The binder covers a patch of the YdhG-like domain-containing protein from Actinomycetes that consists mostly of loops, along with part of a helix and a few strand residues. This surface mixes aromatic and aliphatic side chains with positively charged lysine and arginine.

Target sequence: MTMNRNSEVDAFMETVGHPQKEAVEYLRAVILEAEPELTEQVKWNAPSFCRDGTDRITFQLKSRDVQLIFHRGVAVKDDAATFSFEDPSGLLKWRTADRGLVTFKDLDDIKAHEEAFVGLVGRWVRA

Starting antibody Fv: VH: EVQLVESGAEVKKPGSSVKVSCKASGGSFGSYQYSWVRQAPGQGLEWMGGITLYLGTTNYAQKFQGRVTITADRSTSTVYMELSGLRSEDTAVYYCARGPHPDEDTYEGLWGRGTLVTVSS VL: QSVLTQPPSASGTPGQRVTISCSGSSSNIGGSSVYWYQQLPGTAPKLLIYRNNKRPSGVPDRFSGSKSGTSASLAISGLRSEDEADYYCATWDNRILDFVFGGGTKLTVL

Predicted structure:
């Protein structure tokens, strides 16, 4: 049982119209179990995971794939252009200096990379 | 104080495209979501889509998918909506609107004045 | 055809209370925040209510919003002639992943 689960996000997910809904829910559970200090909320019409009051990982539900946006919150950071984060897994595909995407095709793809993904999440939310 | 200023009215031929601009005054342009809403004469409001600047994502209403493109220029704090393959039923006032700041409890509900686009056959 | 259903018209006399309904489903009103907009003739829409029942600064408290199940209501107490306008409910629909407006209600003050 994860204490960081949010019933409002549960209710949101009950009605979501995503073709990979089962995979999204699986990945949501993986994130919450891996990082008990994360909280979750519905923000930007998607599940979003917060640490220390800042959203750090947010689902992109309009994609046909299972996508997560790794980011540092809404405010533009002073150090965005010089931000550095090492991802040896290669899962994180950078869109800007401090924002990137992780994409999985389906549930099997998530399971195949789960260990590396859990490691990535832990390093990211502490960066 | 903060305003959304849209480009001027346009008259277009069927089959052409139109691109409407919406300039946001004030700071924090990148911290918001912006939407486009249209209203045909005598009709209700119709969501066309939006752009979430801090995530770099767009969402287009199903009705307009394939015809609408929403973009932004951070250097000029301007959001654009381009609608292609224009038909007479696309004659409408086109509004831009700014969504709430995701970290704030209050919401002002900023809307542009609207841009009339007339598609004349 | 609108995902959110509103009556096409409503009326009241000055001083009365009028309620405008907005019917939806579990994928929209049931799980997402409801917004209400006022549109005076010839003008852009104006936000009246956000997050079901909150008012922006400058909106008088005689405008109130509520939500129960898959339905929402806008109530206008102390009706005034300047309240004659079109009123729209709106919300996010989680099934189609779009923002949706109701068809609108034309309020006449008699």
């Amino acid at each position: 049982m994860t204490m960081n689960r949010n019933s409002e996000v549960d209710a949101f997910m009950e009605t979501v119209g995503h073709p990979q809904k089962e995979a999204v829910e699986y990945l949501r559970a993986v994130i919450l179990e891996a990082e008990p200090e994360l909280t979750e909320q519905v923000k930007w019409n998607a599940p979003s995971f917060c640490r220390d009051g800042t959203d750090r990982i947010t689902f992109q539900l309009k994609s046909r794939d299972v996508q997560l946006i790794f980011h540092r919150g809404v405010a533009v950071k002073d150090d965005a252009a010089t931000f550095s984060f090492e991802d040896p897994s290669g899962l994180l595909k950078w869109r800007t200096a401090d924002r990137g995407l992780v994409t999985f095709k389906d549930l099997d793809d998530i399971k195949a990379h789960e260990e590396a993904f859990v490691g990535l999440v832990g390093r990211w939310v502490r960066a | 104080e903060v305003q959304l200023v849209e480009s001027g009215a346009e008259v277009k031929k069927p089959g052409s495209s139109v691109k409407v601009s919406c300039k946001a005054s004030g700071g924090s342009f990148g911290s918001y979501q912006y939407s486009w809403v249209r209203q045909a004469p005598g009709q209700g409001l119709e969501w066309m889509g939006g752009i979430t600047l801090y995530l770099g994502t767009t969402n287009y209403a199903q009705k307009f998918q394939g015809r609408v493109t929403i973009t932004a220029d951070r250097s000029t704090s301007t959001v654009y909506m381009e609608l292609s393959g224009l038909r007479s039923e696309d004659t409408a006032v086109y509004y831009c609107a700014r969504g709430p700041h995701p970290d704030e409890d209050t919401y002002e509900g900023l809307w542009g004045r609207g841009t009339l686009v007339t598609v004349s056959s | 055809q609108s995902v959110l259903t509103q009556p096409p018209s409503a009326s009241g006399t000055p001083g009365q209370r009028v309620t405008i309904s907005c019917s939806g489903s579990s994928s929209n009103i049931g799980g997402s925040s409801v917004y209400w907009y006022q549109q005076l003739p010839g003008t852009a829409p104006k936000l009246l209510i956000y997050r079901n029942n909150k008012r922006p600064s400058g909106v008088p408290d005689r405008f109130s919003g509520s939500k129960s199940g898959t339905s929402a209501s806008l109530a206008i107490s102390g009706l005034r002639s300047e309240d004659e306008a079109d009123y729209y409910c709106a919300t996010w629909d989680n099934r189609i992943l779009d923002f949706v407006f109701g068809g609108g209600t034309k309020l006449t003050v008699l």

Every structure and binding effect described here comes from computation, and none has been measured. Binder residues carry the prefix H: or L: for the heavy or light chain, target residues carry none, and numbering is sequential along each chain.

At the start, CDR-H2 lies against W44, I69, H71 and V74, with CDR-H3 also reaching W44 and V74. CDR-L3 spans F12, T15, V16, N45 and K62. Each candidate makes one replacement in the parent, the best design up to that point.

The first candidate is L:L97→F, at a CDR-L3 leucine that rests against K62. As a result of this replacement, predicted affinity is gained, and the candidate becomes the parent. The phenylalanine covers L61 as well as K62, and its backbone hydrogen-bonds to K62. The broader nonpolar surface probably outweighs the loss of contact between H:T57 and Q60 and of a hydrogen bond from L:N94 to the F12 backbone.

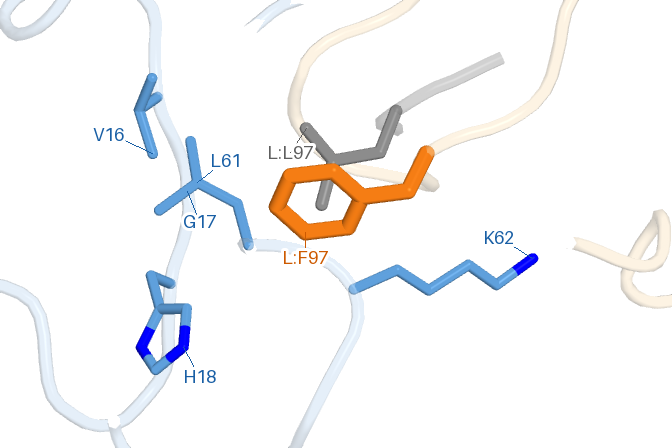
L:L97→F near L61 and K62, with the old side chain in gray, the new one in orange and target residues in blue. These views use one predicted model apiece and draw its polar contacts as dashes; the text goes by what most predictions agree on, which may be fewer bonds.

H:Y54→F removes the hydroxyl from a CDR-H2 tyrosine that lies against W44 and V74, hydrogen-bonds to W44 and bonds through its backbone to R99. If this replacement is made, the binder is predicted to bind better, so it is carried forward. The ring keeps its packing but neither hydrogen bond. Backbone bonds from H:G56 to R95 and H:P102 to K43 also go, while H:S31 gains a bond to the V74 backbone. This site seems to value the ring, and the hydroxyl may not repay the cost of shedding its water.

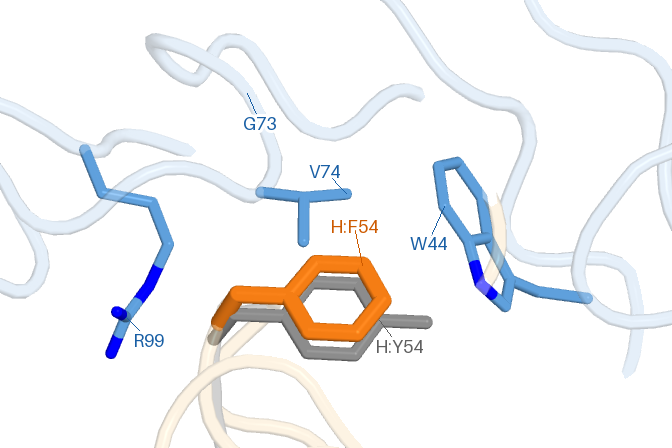
H:Y54→F with W44, V74 and R99.

L:N94→T alters a CDR-L3 asparagine that sits against F12 and V16, hydrogen-bonds to T15 and pairs backbone to backbone with G17. When it is introduced, the modelled complex is weaker, and the parent stands. Threonine keeps all these interactions and adds a bond to the T15 backbone, so the contacts do not account for the decline.

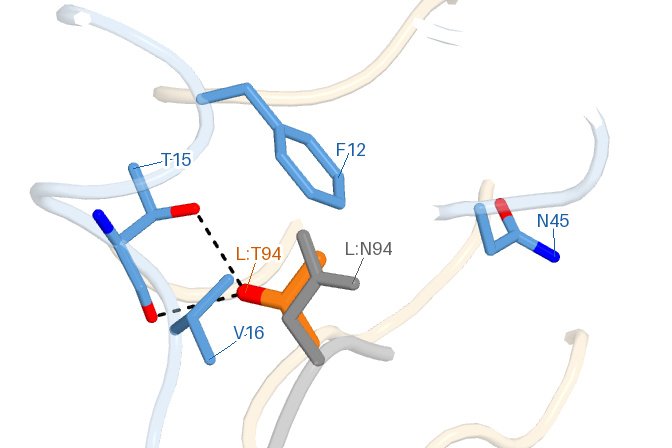
L:N94→T with F12, T15, V16 and N45.

L:G30→L adds a side chain to a CDR-L1 glycine that only grazes T15. Taken alone, this variant may well bind about as tightly as the parent in the prediction, and it is not kept. The leucine finds no lasting contact with the target, which likely leaves its nonpolar surface unused.

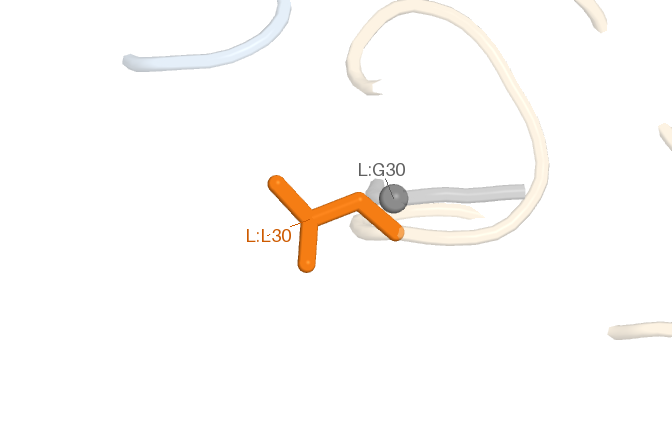
L:G30→L, with no target residue near enough to be drawn.

L:N94→R puts a long, charged side chain in place of the asparagine that meets F12, T15, V16 and G17. For this replacement, predicted binding is about steady, and the asparagine stays. Arginine lies against F12 and T15 and hydrogen-bonds to N45, giving up the original bonds. H:D105 gains a bond to the W44 backbone and L:F97 reaches V16 and N45, but H:P102 leaves W44 and L:F97 loses its backbone bond to K62. The gains and losses appear to cancel.

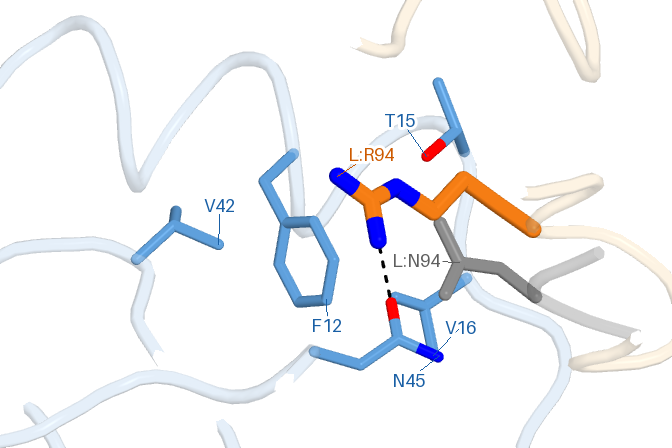
L:N94→R with F12, T15, V16 and N45.

L:F97→Y adds a hydroxyl to the ring that covers L61 and K62. As a result, some predicted affinity is lost, and phenylalanine is retained. Tyrosine still touches L61 but loses both the packing and the backbone bond with K62. Its polar tip may displace the ring from a seat that suits a wholly nonpolar side chain.

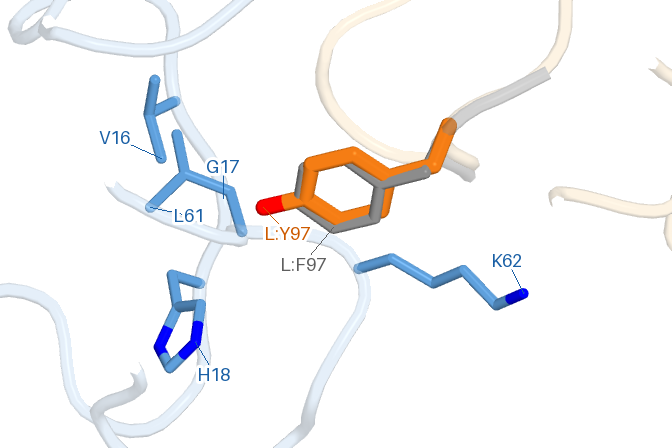
L:F97→Y with V16, L61 and K62.

H:G56→R replaces a CDR-H2 glycine that just brushes R99. If this change is made, the binder is expected to bind worse, so the parent is unchanged. The arginine settles against T96, while neighboring H:L55 loses a backbone hydrogen bond to R99. Glycine permits backbone angles that other residues find costly, and the loop may need that freedom here.

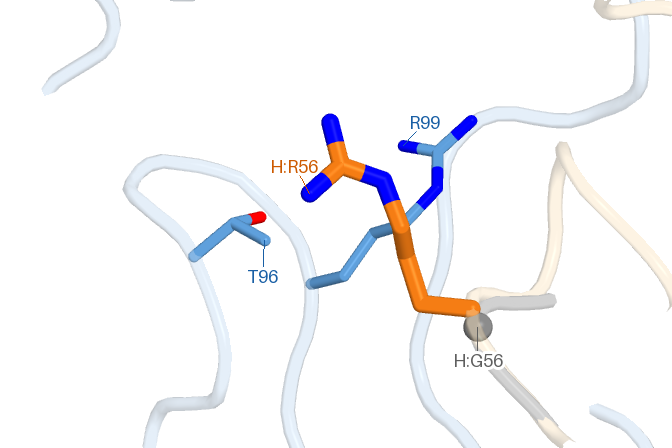
H:G56→R with T96 and R99.

L:W92→M exchanges the CDR-L3 tryptophan lying against N45 for a flexible nonpolar chain. When it is introduced, the predicted complex is essentially no different, and the candidate is set aside. Methionine also rests on N45, although L:F97 loses its backbone bond to K62. The contact with N45 apparently does not require an aromatic ring.

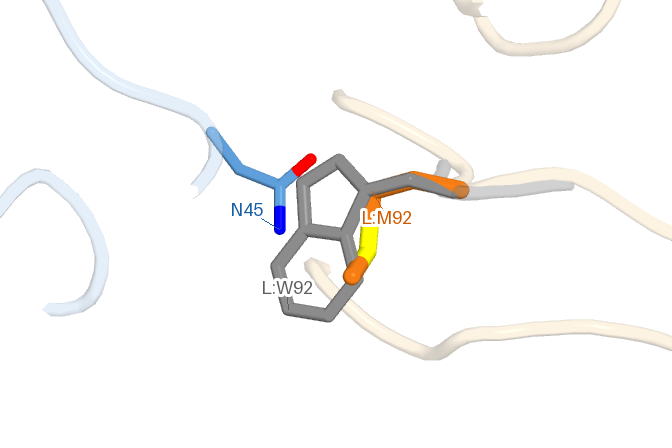
L:W92→M with N45.

H:P102→I changes a CDR-H3 proline that touches W44 and V74. On its own, this variant may well bind less tightly than the parent, according to the model, and is not adopted. Isoleucine keeps W44 and makes a backbone hydrogen bond to K43, but it loses V74. Proline's compact ring may both fit this spot better and hold the loop in shape.

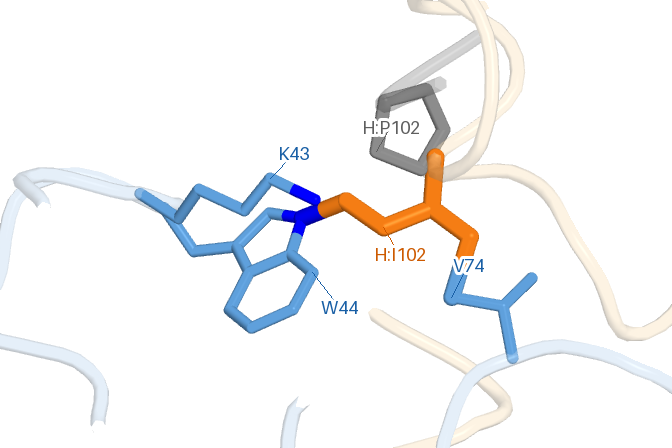
H:P102→I with K43, W44 and V74.

L:G31→L enlarges a CDR-L1 glycine at the edge of contact with F12 and T15. For this candidate, predicted binding is far lower, and the glycine stays. Leucine does pack against both helix residues, and L:F97 reaches V16. However, L:N94 loses its bond to T15 and its contact with V16, and H:N59 loses its bond to K62. The added bulk probably crowds the helix and unsettles interactions well beyond it.

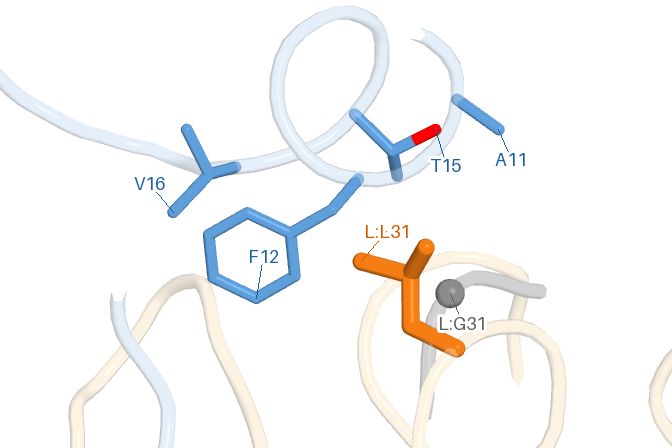
L:G31→L with A11, F12, T15 and V16.

L:S27→N lengthens a CDR-L1 serine that has only slight contact with T15. As a result, predicted affinity is neither appreciably gained nor lost, and the parent remains. Asparagine hydrogen-bonds to the T15 backbone, but at the rim of the interface such a bond may be worth little more than the bonds to water it replaces.

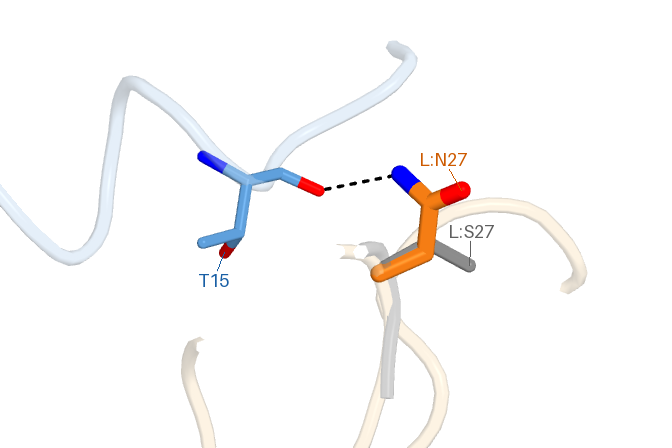
L:S27→N with T15.

H:G56→N tries a modest, neutral side chain at the glycine beside R99. If it is made, the binder is predicted to bind worse, and the candidate is dropped. Asparagine only skims R95 and T96, and H:L55 again loses its backbone bond to R99. Arginine's charge and length are therefore unlikely to be the whole reason for the earlier decline.

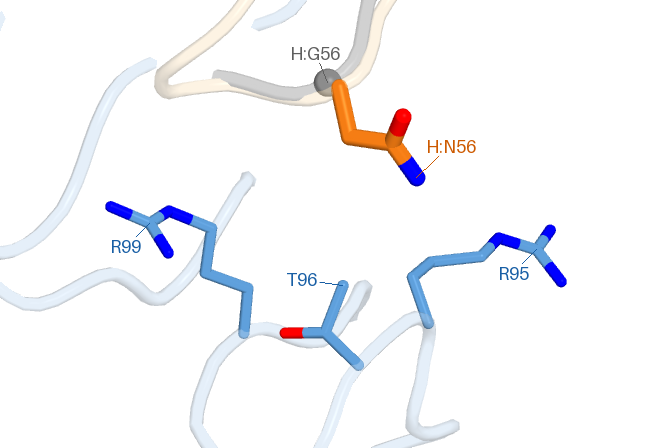
H:G56→N with R95, T96 and R99.

H:G56→D gives the same glycine, with its faint contact to R99, a negative charge. When this replacement is introduced, the computed complex is weaker, so glycine is kept. Aspartate forms a salt bridge and a backbone hydrogen bond with R95, yet the bond from H:L55 to R99 is lost once more. Positive, neutral and negative side chains all share that loss, which suggests that the loop's shape matters more here than charge pairing.

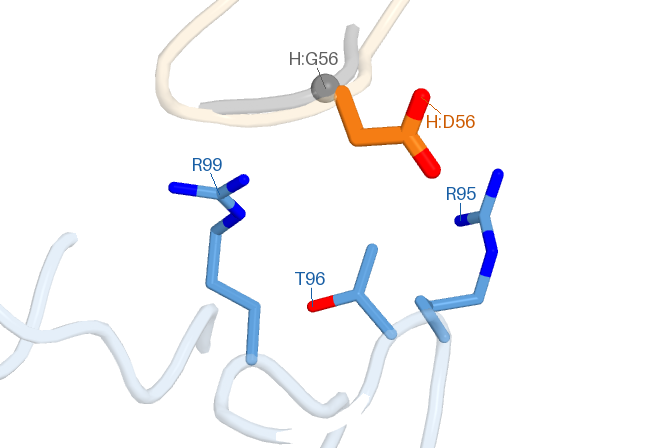
H:G56→D with R95, T96 and R99.

H:H101→E replaces a CDR-H3 histidine that lightly touches V74. Taken alone, this variant may well bind more tightly than the parent, as modelled, and it becomes the new parent. Glutamate has no persistent contact with the target, so direct interactions do not explain the gain. A longer-range attraction to the basic residues of the patch is possible, as is an effect on the loop itself.

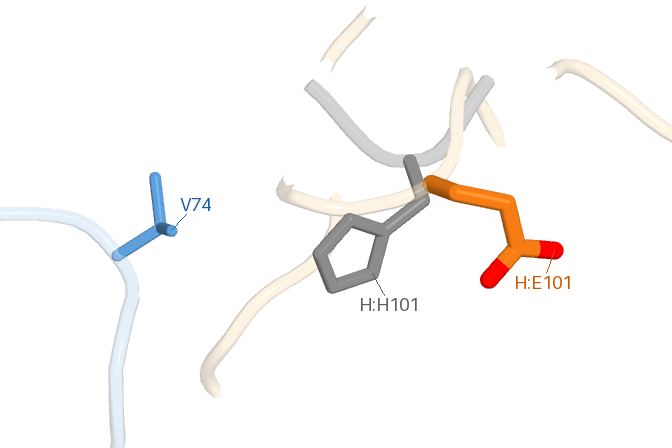
H:H101→E with V74.

H:S31→F changes a CDR-H1 serine that rests on V74 and hydrogen-bonds to its backbone. For this replacement, predicted binding is lower, and the serine stays. Phenylalanine touches V74 but cannot make the serine's bond, and the binder shifts on the target. H:F54 picks up H71 and R99, H:L55 comes off W44 and H71, and H:N59 moves its bond to the backbone of K62. The ring is probably too large to fit without unseating CDR-H2.

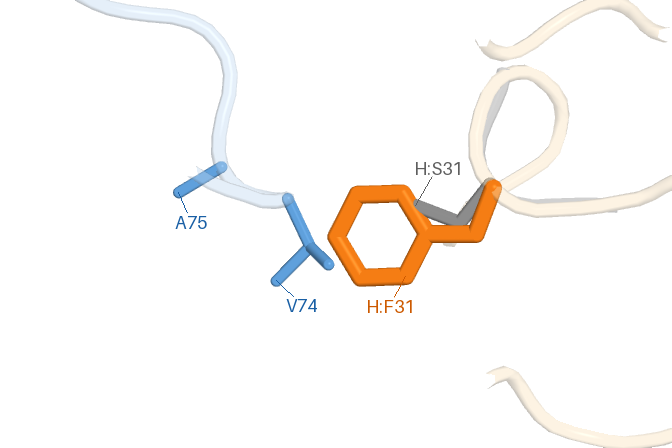
H:S31→F with V74 and A75, with the old binder superimposed on the new pose.

H:T57→I makes a nonpolar substitution at a CDR-H2 threonine on the fringe of Q60 and I69. As a result, predicted affinity is neither gained nor lost to any clear degree, and the parent is retained. Isoleucine stays just as loosely in touch with both, so a branched side chain of similar size seems acceptable with or without a hydroxyl.

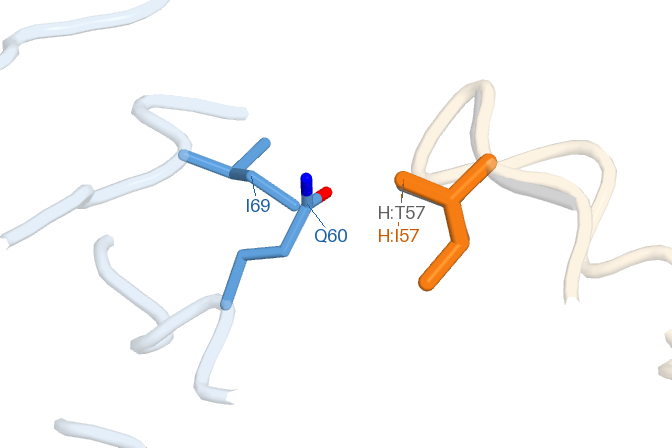
H:T57→I with Q60 and I69.

H:T57→K places a long, positive side chain at that same threonine near Q60 and I69. If this replacement is made, the binder is expected to bind far worse, and it is not carried forward. Lysine hydrogen-bonds to Q67, but the binder moves. H:F54 leaves V74 for H71 and R99, and H:L55 trades W44 and H71 for L101. Lysine's length, or its charge near K62, may push CDR-H2 off its hydrophobic seat.

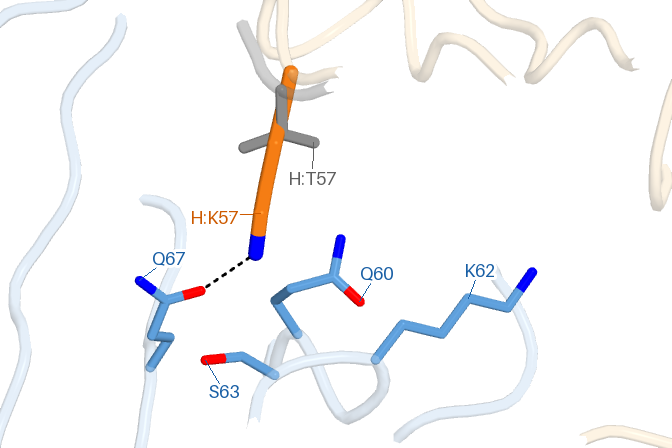
H:T57→K with Q60, K62 and Q67, with the old binder superimposed on the new pose.

The best design overall combines L:L97→F, H:Y54→F and H:H101→E. It is predicted to bind far better than the starting Fv, and its interface is modelled with confidence.

Final sequence: VH: EVQLVESGAEVKKPGSSVKVSCKASGGSFGSYQYSWVRQAPGQGLEWMGGITLFLGTTNYAQKFQGRVTITADRSTSTVYMELSGLRSEDTAVYYCARGPEPDEDTYEGLWGRGTLVTVSS VL: QSVLTQPPSASGTPGQRVTISCSGSSSNIGGSSVYWYQQLPGTAPKLLIYRNNKRPSGVPDRFSGSKSGTSASLAISGLRSEDEADYYCATWDNRIFDFVFGGGTKLTVL

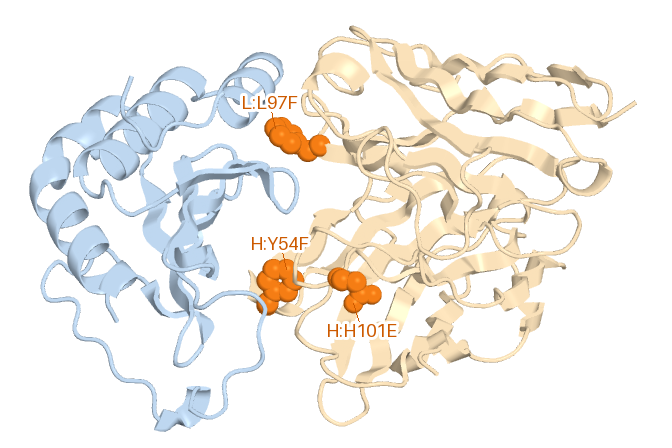
The whole final complex, with the target in pale blue, the binder in pale orange and the side chains that differ from the start as orange spheres.

On this target, the predictions favor nonpolar cover at two sites. At the surface formed by W44, I69, H71 and V74, they favor H:F54 next to H:L55, supported at V74 by the compact H:P102 and the small, hydrogen-bonding H:S31. At L61 and K62, they favor L:F97. Phenylalanine is preferred to tyrosine at both sites. K62 also takes a hydrogen bond from H:N59 and a salt bridge from L:D98, although these two positions, like H:L55, are untested.

Along F12, T15, V16 and G17, the predictions favor L:N94, with arginine about equal and threonine poorer. N45 accepts tryptophan or methionine from L:W92's position, and H:E101 is preferred to histidine despite making no steady contact. The changes to avoid are side chains in place of H:G56, bulk at L:G31 or H:S31, and lysine at H:T57. Added hydrogen bonds and salt bridges bring no predicted gain in themselves here, and the models favor keeping CDR-H2 and CDR-L3 seated over reaching for new partners.